Interviewer: The nanobody covers a largely helical surface, part hydrophobic and part polar, on an S-layer homology domain-containing protein from Anaerobacillus isosaccharinicus.

The target sequence is: MNGTDLNQFSPNSFMTRAQMVQILYNAGLYSESSRNTKSSFQDVPNNHWALTAIETMRSERIVNGFQDGTFRLNEPITRAQMAVVLQNVYQKQNR

The starting nanobody is: QVQLVESGGGLVQAGDSLRLSCAASGRTSGNYFMAWFRQAPGKEREFVAAINWSSGITYYADSVRGRFTISKDNAKNTVNLRMNSLKSEDTAIYYCAAIVFIFSPNGRRVKIRFYWGQGTQVTVSS

A model of the two together, with the target as the first chain:
């Protein structure tokens, strides 16, 4: 039996939109990082840990917000989005 | 430490089916994925399919969607890939992988650990 200490800091069993965007940002999936210090989304504070990643991925048109002006930080990602994550994180580890 | 052993590769004709299996031992508990990647001659290793072990939710690359099916067997600690309607483009070494996403408490750090099998050759002739 493997220990559970590797997963003790991940209380949800799903990857969230904020986590996805941060993973893609860390993988360098952009041409230019956003310098915005103010959020484009009603539900994302200007001091949120993923702000730079969110604004960068938004400016690259890799992610979109919703019609109500929200990003929905904690919503689970779609199956198609997880496939994109899986493809990109491996490729960057090999580069 | 996770150990993975693939089986089921071989030589088949276009249009045939194959079933790959991956036996896992020493696996970490919690939020992890079991996956298949493949590497064709002269190309980079690419994602094929994955399954979230706890939820059973499956994921597929566009090139295999509708033809390949990933599944798991909890009792045998195996993950399987049924490959239907095989094409010459599917010729590759297929690797089983375990993927663990590790997030810090504040979510700022993400560590991704891959554990790999040795691979099994699939050759699809025309």
């Amino acid at each position: 039996m493997n220990g559970t200490d590797l997963n003790q800091f991940s209380p949800n069993s799903f990857m969230t939109r904020a986590q996805m965007v941060q993973i893609l940002y860390n993988a360098g999936l952009y041409s230019e990082s956003s310098r915005n210090t103010k959020s484009s989304f009603q539900d994302v504070p200007n001091n949120h840990w993923a702000l730079t990643a969110i604004e960068t991925m938004r400016s690259e048109r890799i992610v979109n917000g919703f019609q109500d002006g929200t990003f929905r930080l904690n919503e689970p990602i779609t199956r198609a989005q997880m496939a994109v994550v899986l493809q990109n994180v491996y490729q960057k580890q090999n580069r | 430490q996770v150990q993975l052993v693939e089986s089921g590769g071989g030589l088949v004709q276009a249009g045939d089916s194959l079933r790959l299996s991956c036996a896992a031992s020493g696996r970490t508990s919690g939020n992890y994925f079991m996956a298949w990647f493949r590497q064709a001659p002269g190309k980079e290793r690419e994602f094929v399919a994955a399954i979230n072990w706890s939820s059973g939710i499956t994921y597929y690359a566009d090139s295999v969607r509708g033809r390949f099916t990933i599944s798991k067997d909890n009792a045998k600690n195996t993950v399987n890939l049924r490959m239907n309607s095989l094409k010459s483009e599917d010729t590759a070494i297929y690797y089983c992988a375990a993927i663990v996403f590790i997030f810090s408490p504040n979510g700022r750090r993400v560590k991704i650990r891959f554990y790999w099998g040795q691979g099994t050759q699939v050759t699809v002739s025309s």

How should I read the variants?

Designer: The structures and the changes in binding all come from computer predictions, with nothing measured at the bench. Each variant makes one change to the current lead, the best design so far, and is compared with it. Residues are numbered sequentially along each chain, not by an antibody scheme.

Interviewer: What does Ser54→Asn do in CDR2?

Designer: Ser54 just grazes the target's Ser13, and the change is predicted to be harmless. The binder shifts and asparagine finds no steady partner, suggesting this position contributes little. The starting design remains the current lead.

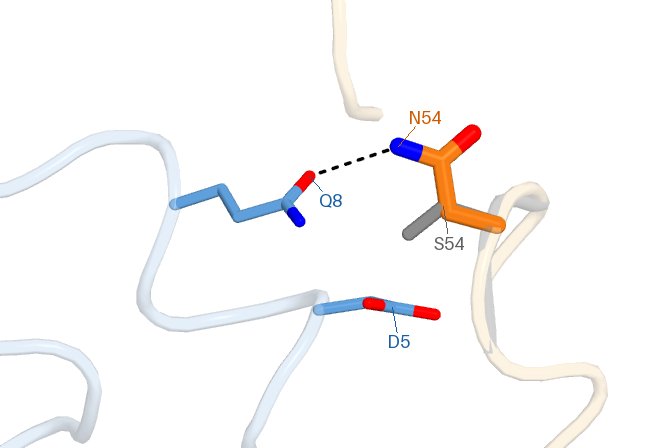
Ser54→Asn is shown near target Asp5 and Gln8, with the old side chain gray, the new one orange and target residues blue. These views use one predicted model apiece and draw its polar contacts as dashes; the text goes by what most predictions agree on, which may be fewer bonds.

Interviewer: And Ile112→Leu, in CDR3?

Designer: Ile112 rests against the target's Val89 and makes a backbone hydrogen bond to its Gln93. Leucine is predicted to impair binding. No reliable pose emerges, but since both residues are hydrophobic and equal in size, the different branching may matter.

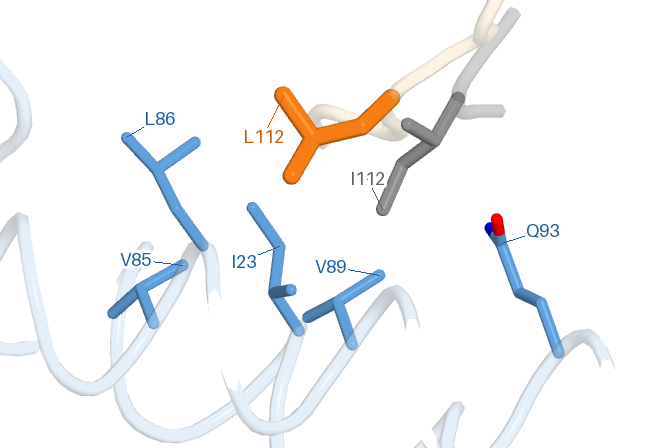
Ile112→Leu appears among target Ile23, Val89 and Gln93.

Interviewer: What about Arg27→Ile in CDR1?

Designer: Arg27 has no steady contact with the target. Predicted affinity falls sharply, and the binder can no longer be placed with confidence. The contacts don't explain this loss.

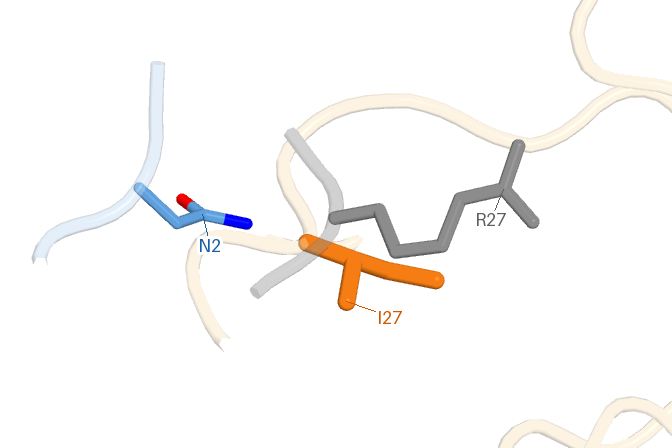
Arg27→Ile is overlaid on the earlier pose near target Asn2.

Interviewer: How does Ile112→Thr fare?

Designer: This replaces the isoleucine beside target Val89 and Gln93, and it scores about level with the current lead, which stays. Threonine touches both and keeps the backbone hydrogen bond. In a shifted pose, the binder gains contacts with target Gln22, Leu86 and Gln87, while its Phe101 loses target Val85. Threonine and isoleucine both branch at the beta carbon, unlike leucine, so shape may count for more here than hydrophobicity.

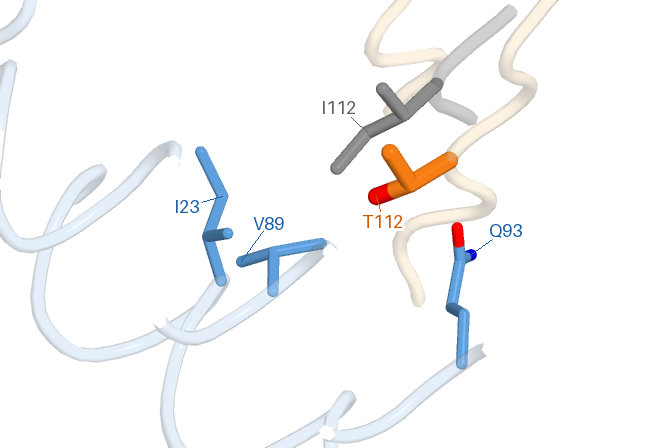
Ile112→Thr is drawn with target Ile23, Val89 and Gln93.

Interviewer: What happens with Phe103→Asn in CDR3?

Designer: The ring lies against target Gln19 and Ile23. This variant is expected to be a much weaker binder, and it has no dependable pose. A small polar amide probably cannot cover the surface that the ring does.

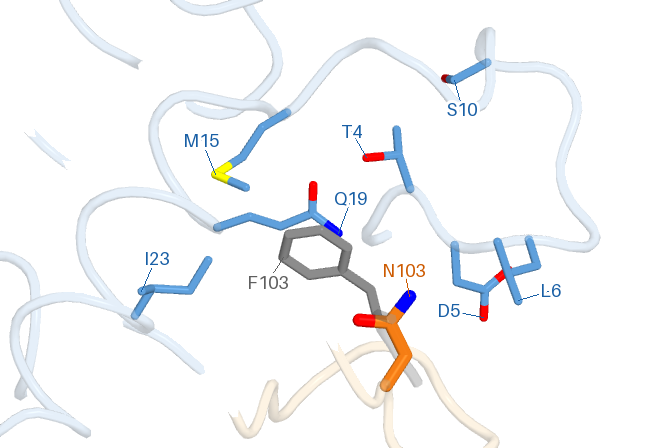
Phe103→Asn is shown with target residues including Met15, Gln19 and Ile23.

Interviewer: And Phe103→Met?

Designer: The same contacts with target Gln19 and Ile23 are at stake, and predicted affinity drops steeply. The placement is uncertain, but a flexible hydrophobic chain seems no substitute for a flat ring.

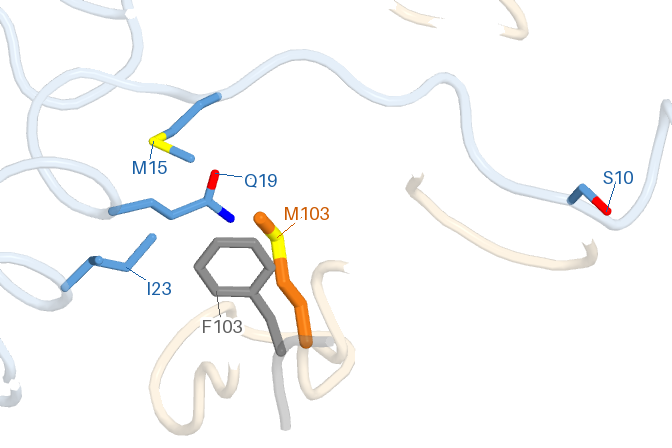
Phe103→Met appears beside target Ser10, Met15, Gln19 and Ile23.

Interviewer: What does Gly30→Ser do in CDR1?

Designer: Gly30 makes no lasting target contact, and predicted affinity is about unchanged. Serine makes none either, so there seems to be room for a small side chain but nothing gained. The current lead keeps glycine.

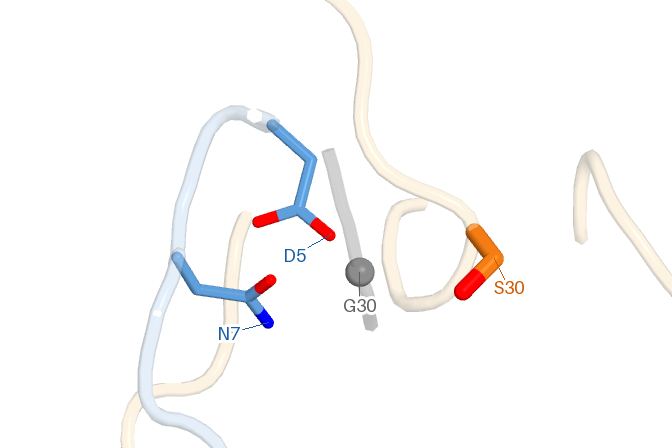
Gly30→Ser is drawn near target Asp5 and Asn7.

Interviewer: How about Tyr59→Met in CDR2?

Designer: Tyr59 leans on Arg79 and Met82 in a target helix. The variant scores far below the current lead, with no trustworthy pose. Methionine probably lacks the broad face that tyrosine offers those long side chains.

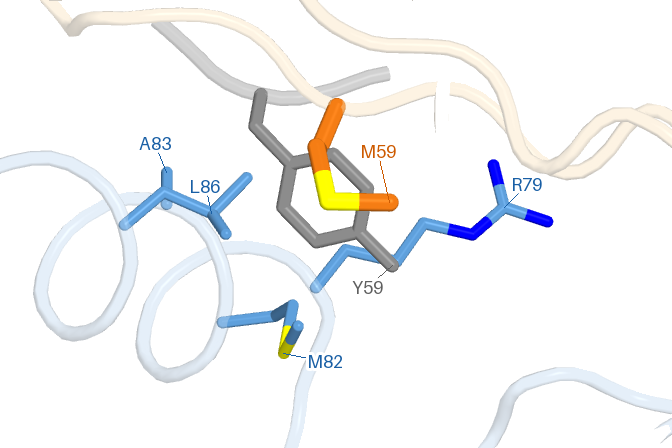
Tyr59→Met is shown with target Arg79, Met82, Ala83 and Leu86.

Interviewer: And Ile102→Pro in CDR3?

Designer: Ile102 only brushes the target's Leu6. The change is predicted to be harmful. Proline has no steady contact, and the binder shifts, gaining contacts with target Met20, Ala27 and Gln87 while its Phe103 loses target Ile23. Proline's constrained backbone may displace that neighbouring ring.

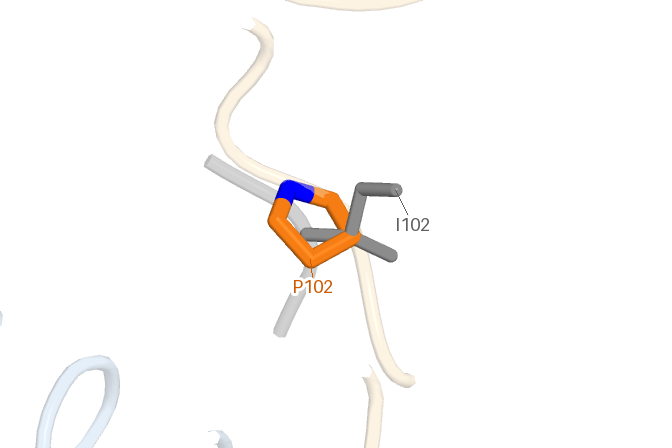
Ile102→Pro is shown with the old binder laid onto the new pose.

Interviewer: What comes of Phe103→Leu?

Designer: This again replaces the ring against target Gln19 and Ile23, and it is predicted to impair binding severely. No convincing pose remains. As with methionine, hydrophobicity alone appears insufficient.

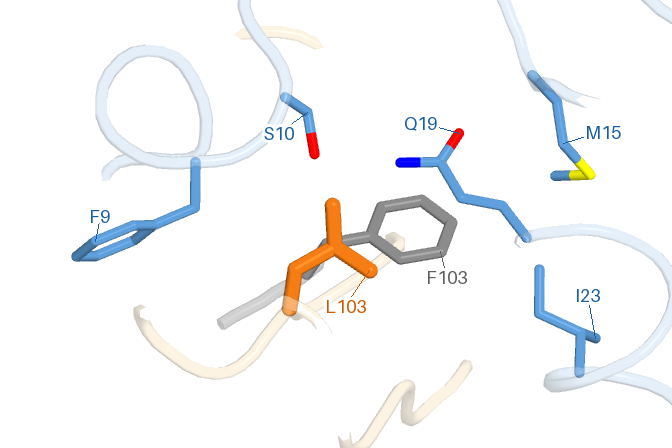
Phe103→Leu appears with target residues including Phe9, Gln19 and Ile23.

Interviewer: What about Arg108→Thr, further along CDR3?

Designer: Arg108 lies against Trp49 in a target loop. Predicted affinity falls a long way, and the pose becomes uncertain. Arginine can lay its flat, charged tip over an aromatic ring, and threonine probably has neither the reach nor the chemistry.

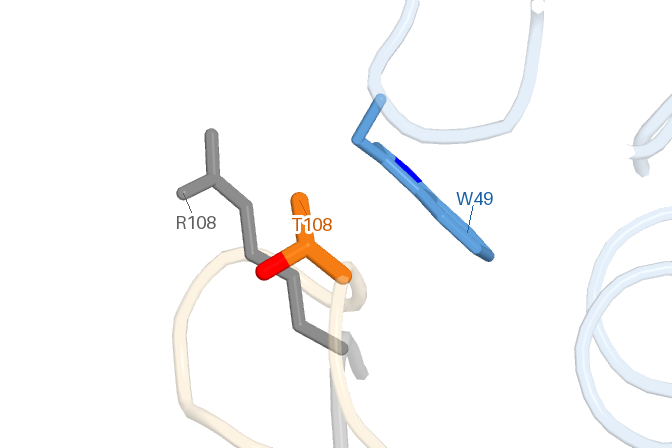
Arg108→Thr is drawn beside target Trp49.

Interviewer: How does Gly30→Asn compare?

Designer: The glycine has no steady partner on the target, and the change is predicted to be neutral. Asparagine, like serine, finds no partner, and it isn't carried forward.

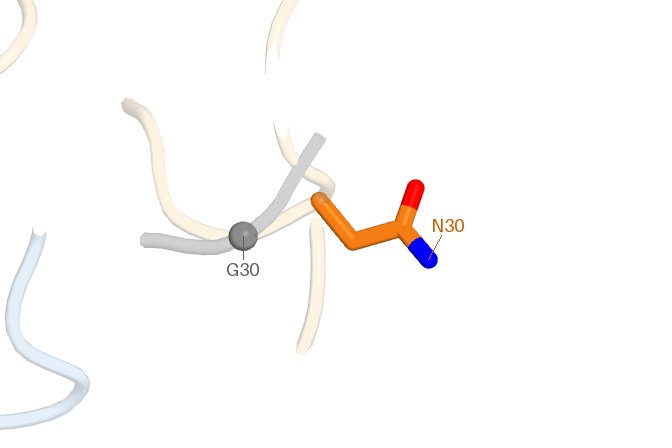
Gly30→Asn is shown with the old binder superimposed on the new pose.

Interviewer: And Asn31→His, next door in CDR1?

Designer: Asn31 hydrogen-bonds to the backbone of target Ser10 and Asn12. The variant is expected to be a far weaker binder. It cannot be placed reliably, but histidine may give up those bonds without supplying anything in return.

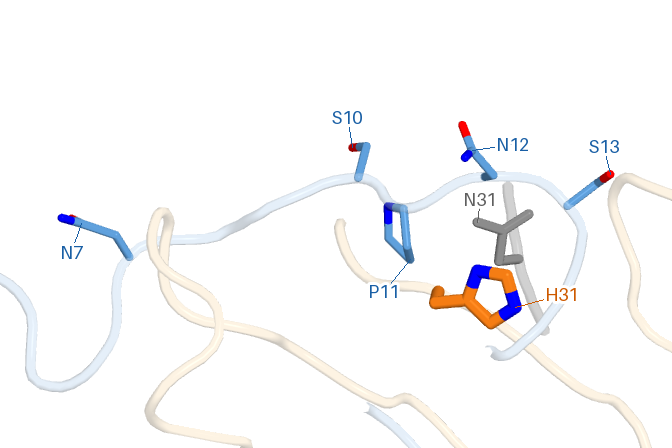
Asn31→His appears near target Ser10, Pro11, Asn12 and Ser13.

Interviewer: And Asn31→Phe?

Designer: That replaces the same hydrogen-bonding partner of target Ser10 and Asn12. It is predicted to improve binding, and this variant becomes the current lead. The pose shifts, and the ring nestles against target Ser13, Phe14, Met15 and Met82. The binder's Phe33 also gains target Leu86, and its Tyr59 gains target Ala83. Burying a nonpolar ring plausibly more than repays the lost bonds, which the more polar histidine may be unable to do.

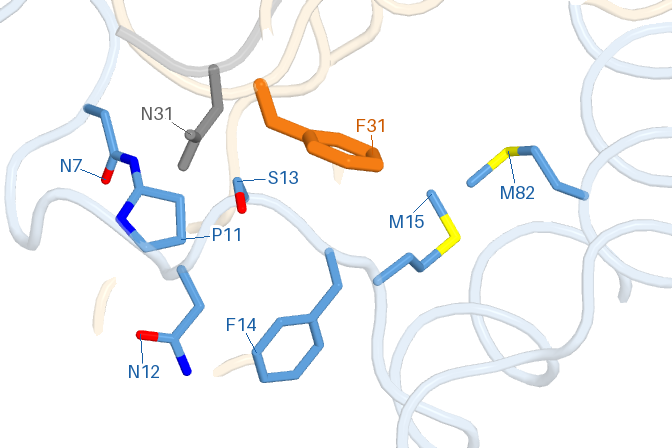
Asn31→Phe appears near target Ser13, Phe14, Met15 and Met82.

Interviewer: What does Arg109→Lys do in CDR3?

Designer: Arg109 has no stable target contact, and the variant scores about the same as the current lead, which stays. Lysine keeps the positive charge and also lacks a partner, so the interface probably changes little.

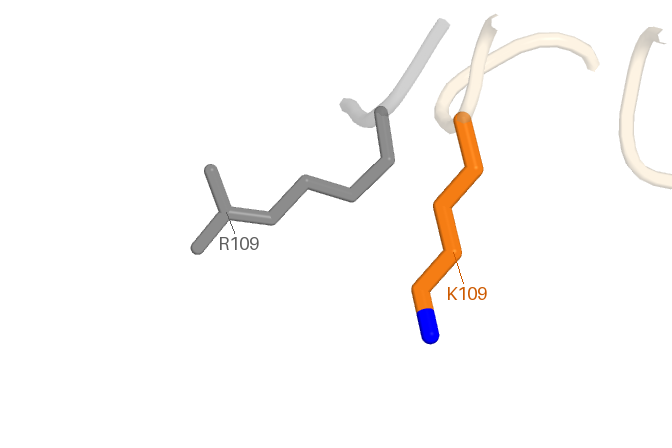
Arg109→Lys is shown with no target residue close enough to draw.

Interviewer: What about Tyr59→Gln?

Designer: In the current lead, Tyr59 spans target Arg79, Met82, Ala83 and Leu86. The change is predicted to be very harmful, leaving no credible pose. Taken with methionine, this suggests that the mostly nonpolar patch prefers a broad ring to a flexible chain.

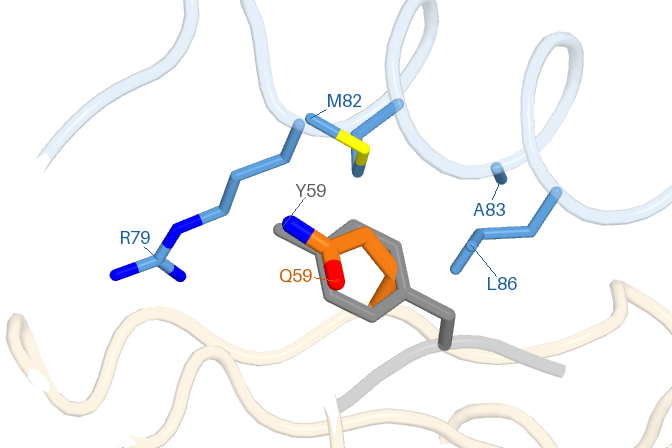
Tyr59→Gln is drawn with target Arg79, Met82, Ala83 and Leu86.

Interviewer: How does Asn106→Pro fare in CDR3?

Designer: Asn106 makes no steady contact with the target. Predicted affinity rises, and this variant, which retains Phe31, becomes the current lead. Proline has no steady contact either, but the pose shifts and binder Gly107 gains a backbone hydrogen bond to target Trp49. The binder's Val110 now meets target Gln19, and its Ile112 meets target Ile23. Proline may hold the loop in a shape that presents these neighbours well.

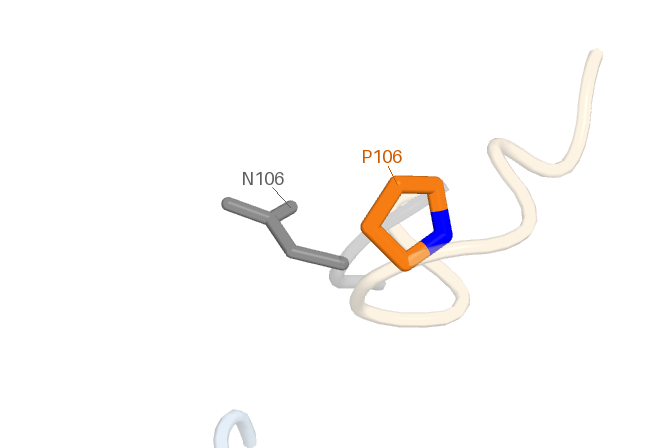
Asn106→Pro is shown without any nearby target residue.

Interviewer: And Phe103→Ser?

Designer: The ring now rests against target Gln19. The variant scores far below the current lead, and its placement is unreliable. Serine is probably too small to stand in for the ring, and it fits the pattern of the other non-aromatic replacements.

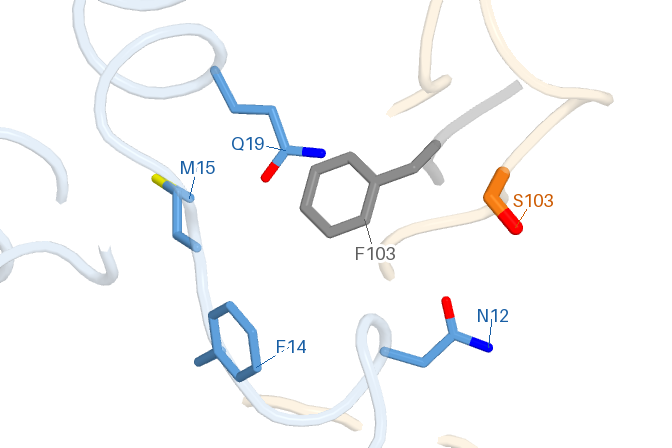
Phe103→Ser is overlaid on the earlier pose near target Asn12, Phe14, Met15 and Gln19.

Interviewer: Which design is best overall?

Designer: The one carrying Asn31→Phe and Asn106→Pro. It is expected to be a much stronger binder than the starting design, although confidence in its predicted interface is only moderate.

Its sequence is: QVQLVESGGGLVQAGDSLRLSCAASGRTSGFYFMAWFRQAPGKEREFVAAINWSSGITYYADSVRGRFTISKDNAKNTVNLRMNSLKSEDTAIYYCAAIVFIFSPPGRRVKIRFYWGQGTQVTVSS

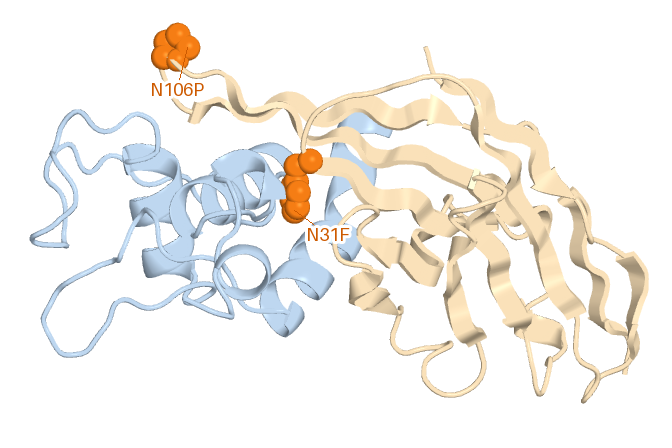
The final complex shows the target pale blue and the binder pale orange, with Asn31→Phe and Asn106→Pro as orange spheres.

Interviewer: So what does this target want from a binder?

Designer: The predictions favor aromatic rings: Phe31 against the target's Phe14, Met15 and Met82, Tyr59 along its helix from Arg79 to Leu86, and Phe103 at its Gln19. In CDR3 they also favor proline at 106 and, judging from the starting design, arginine at 108 and a beta-branched residue at 112.

Other contacts are modelled but untested by any change. The binder's Phe33, Phe47, Phe101, Val110 and Phe114 cover helical surface that includes target Ile23, Leu86 and Val89. Its framework residues Phe37, Arg45 and Trp116 gather around target Tyr90, and its Glu44 forms a salt bridge with target Arg95.

The predictions argue against giving up the binder's rings at 59 and 103, and against histidine at 31, proline at 102, threonine at 108 and leucine at 112. The changes tried at 30, 54 and 109 make little difference. Yet a position without target contacts can still matter, since isoleucine at 27 is predicted to be very harmful and proline at 106 helpful.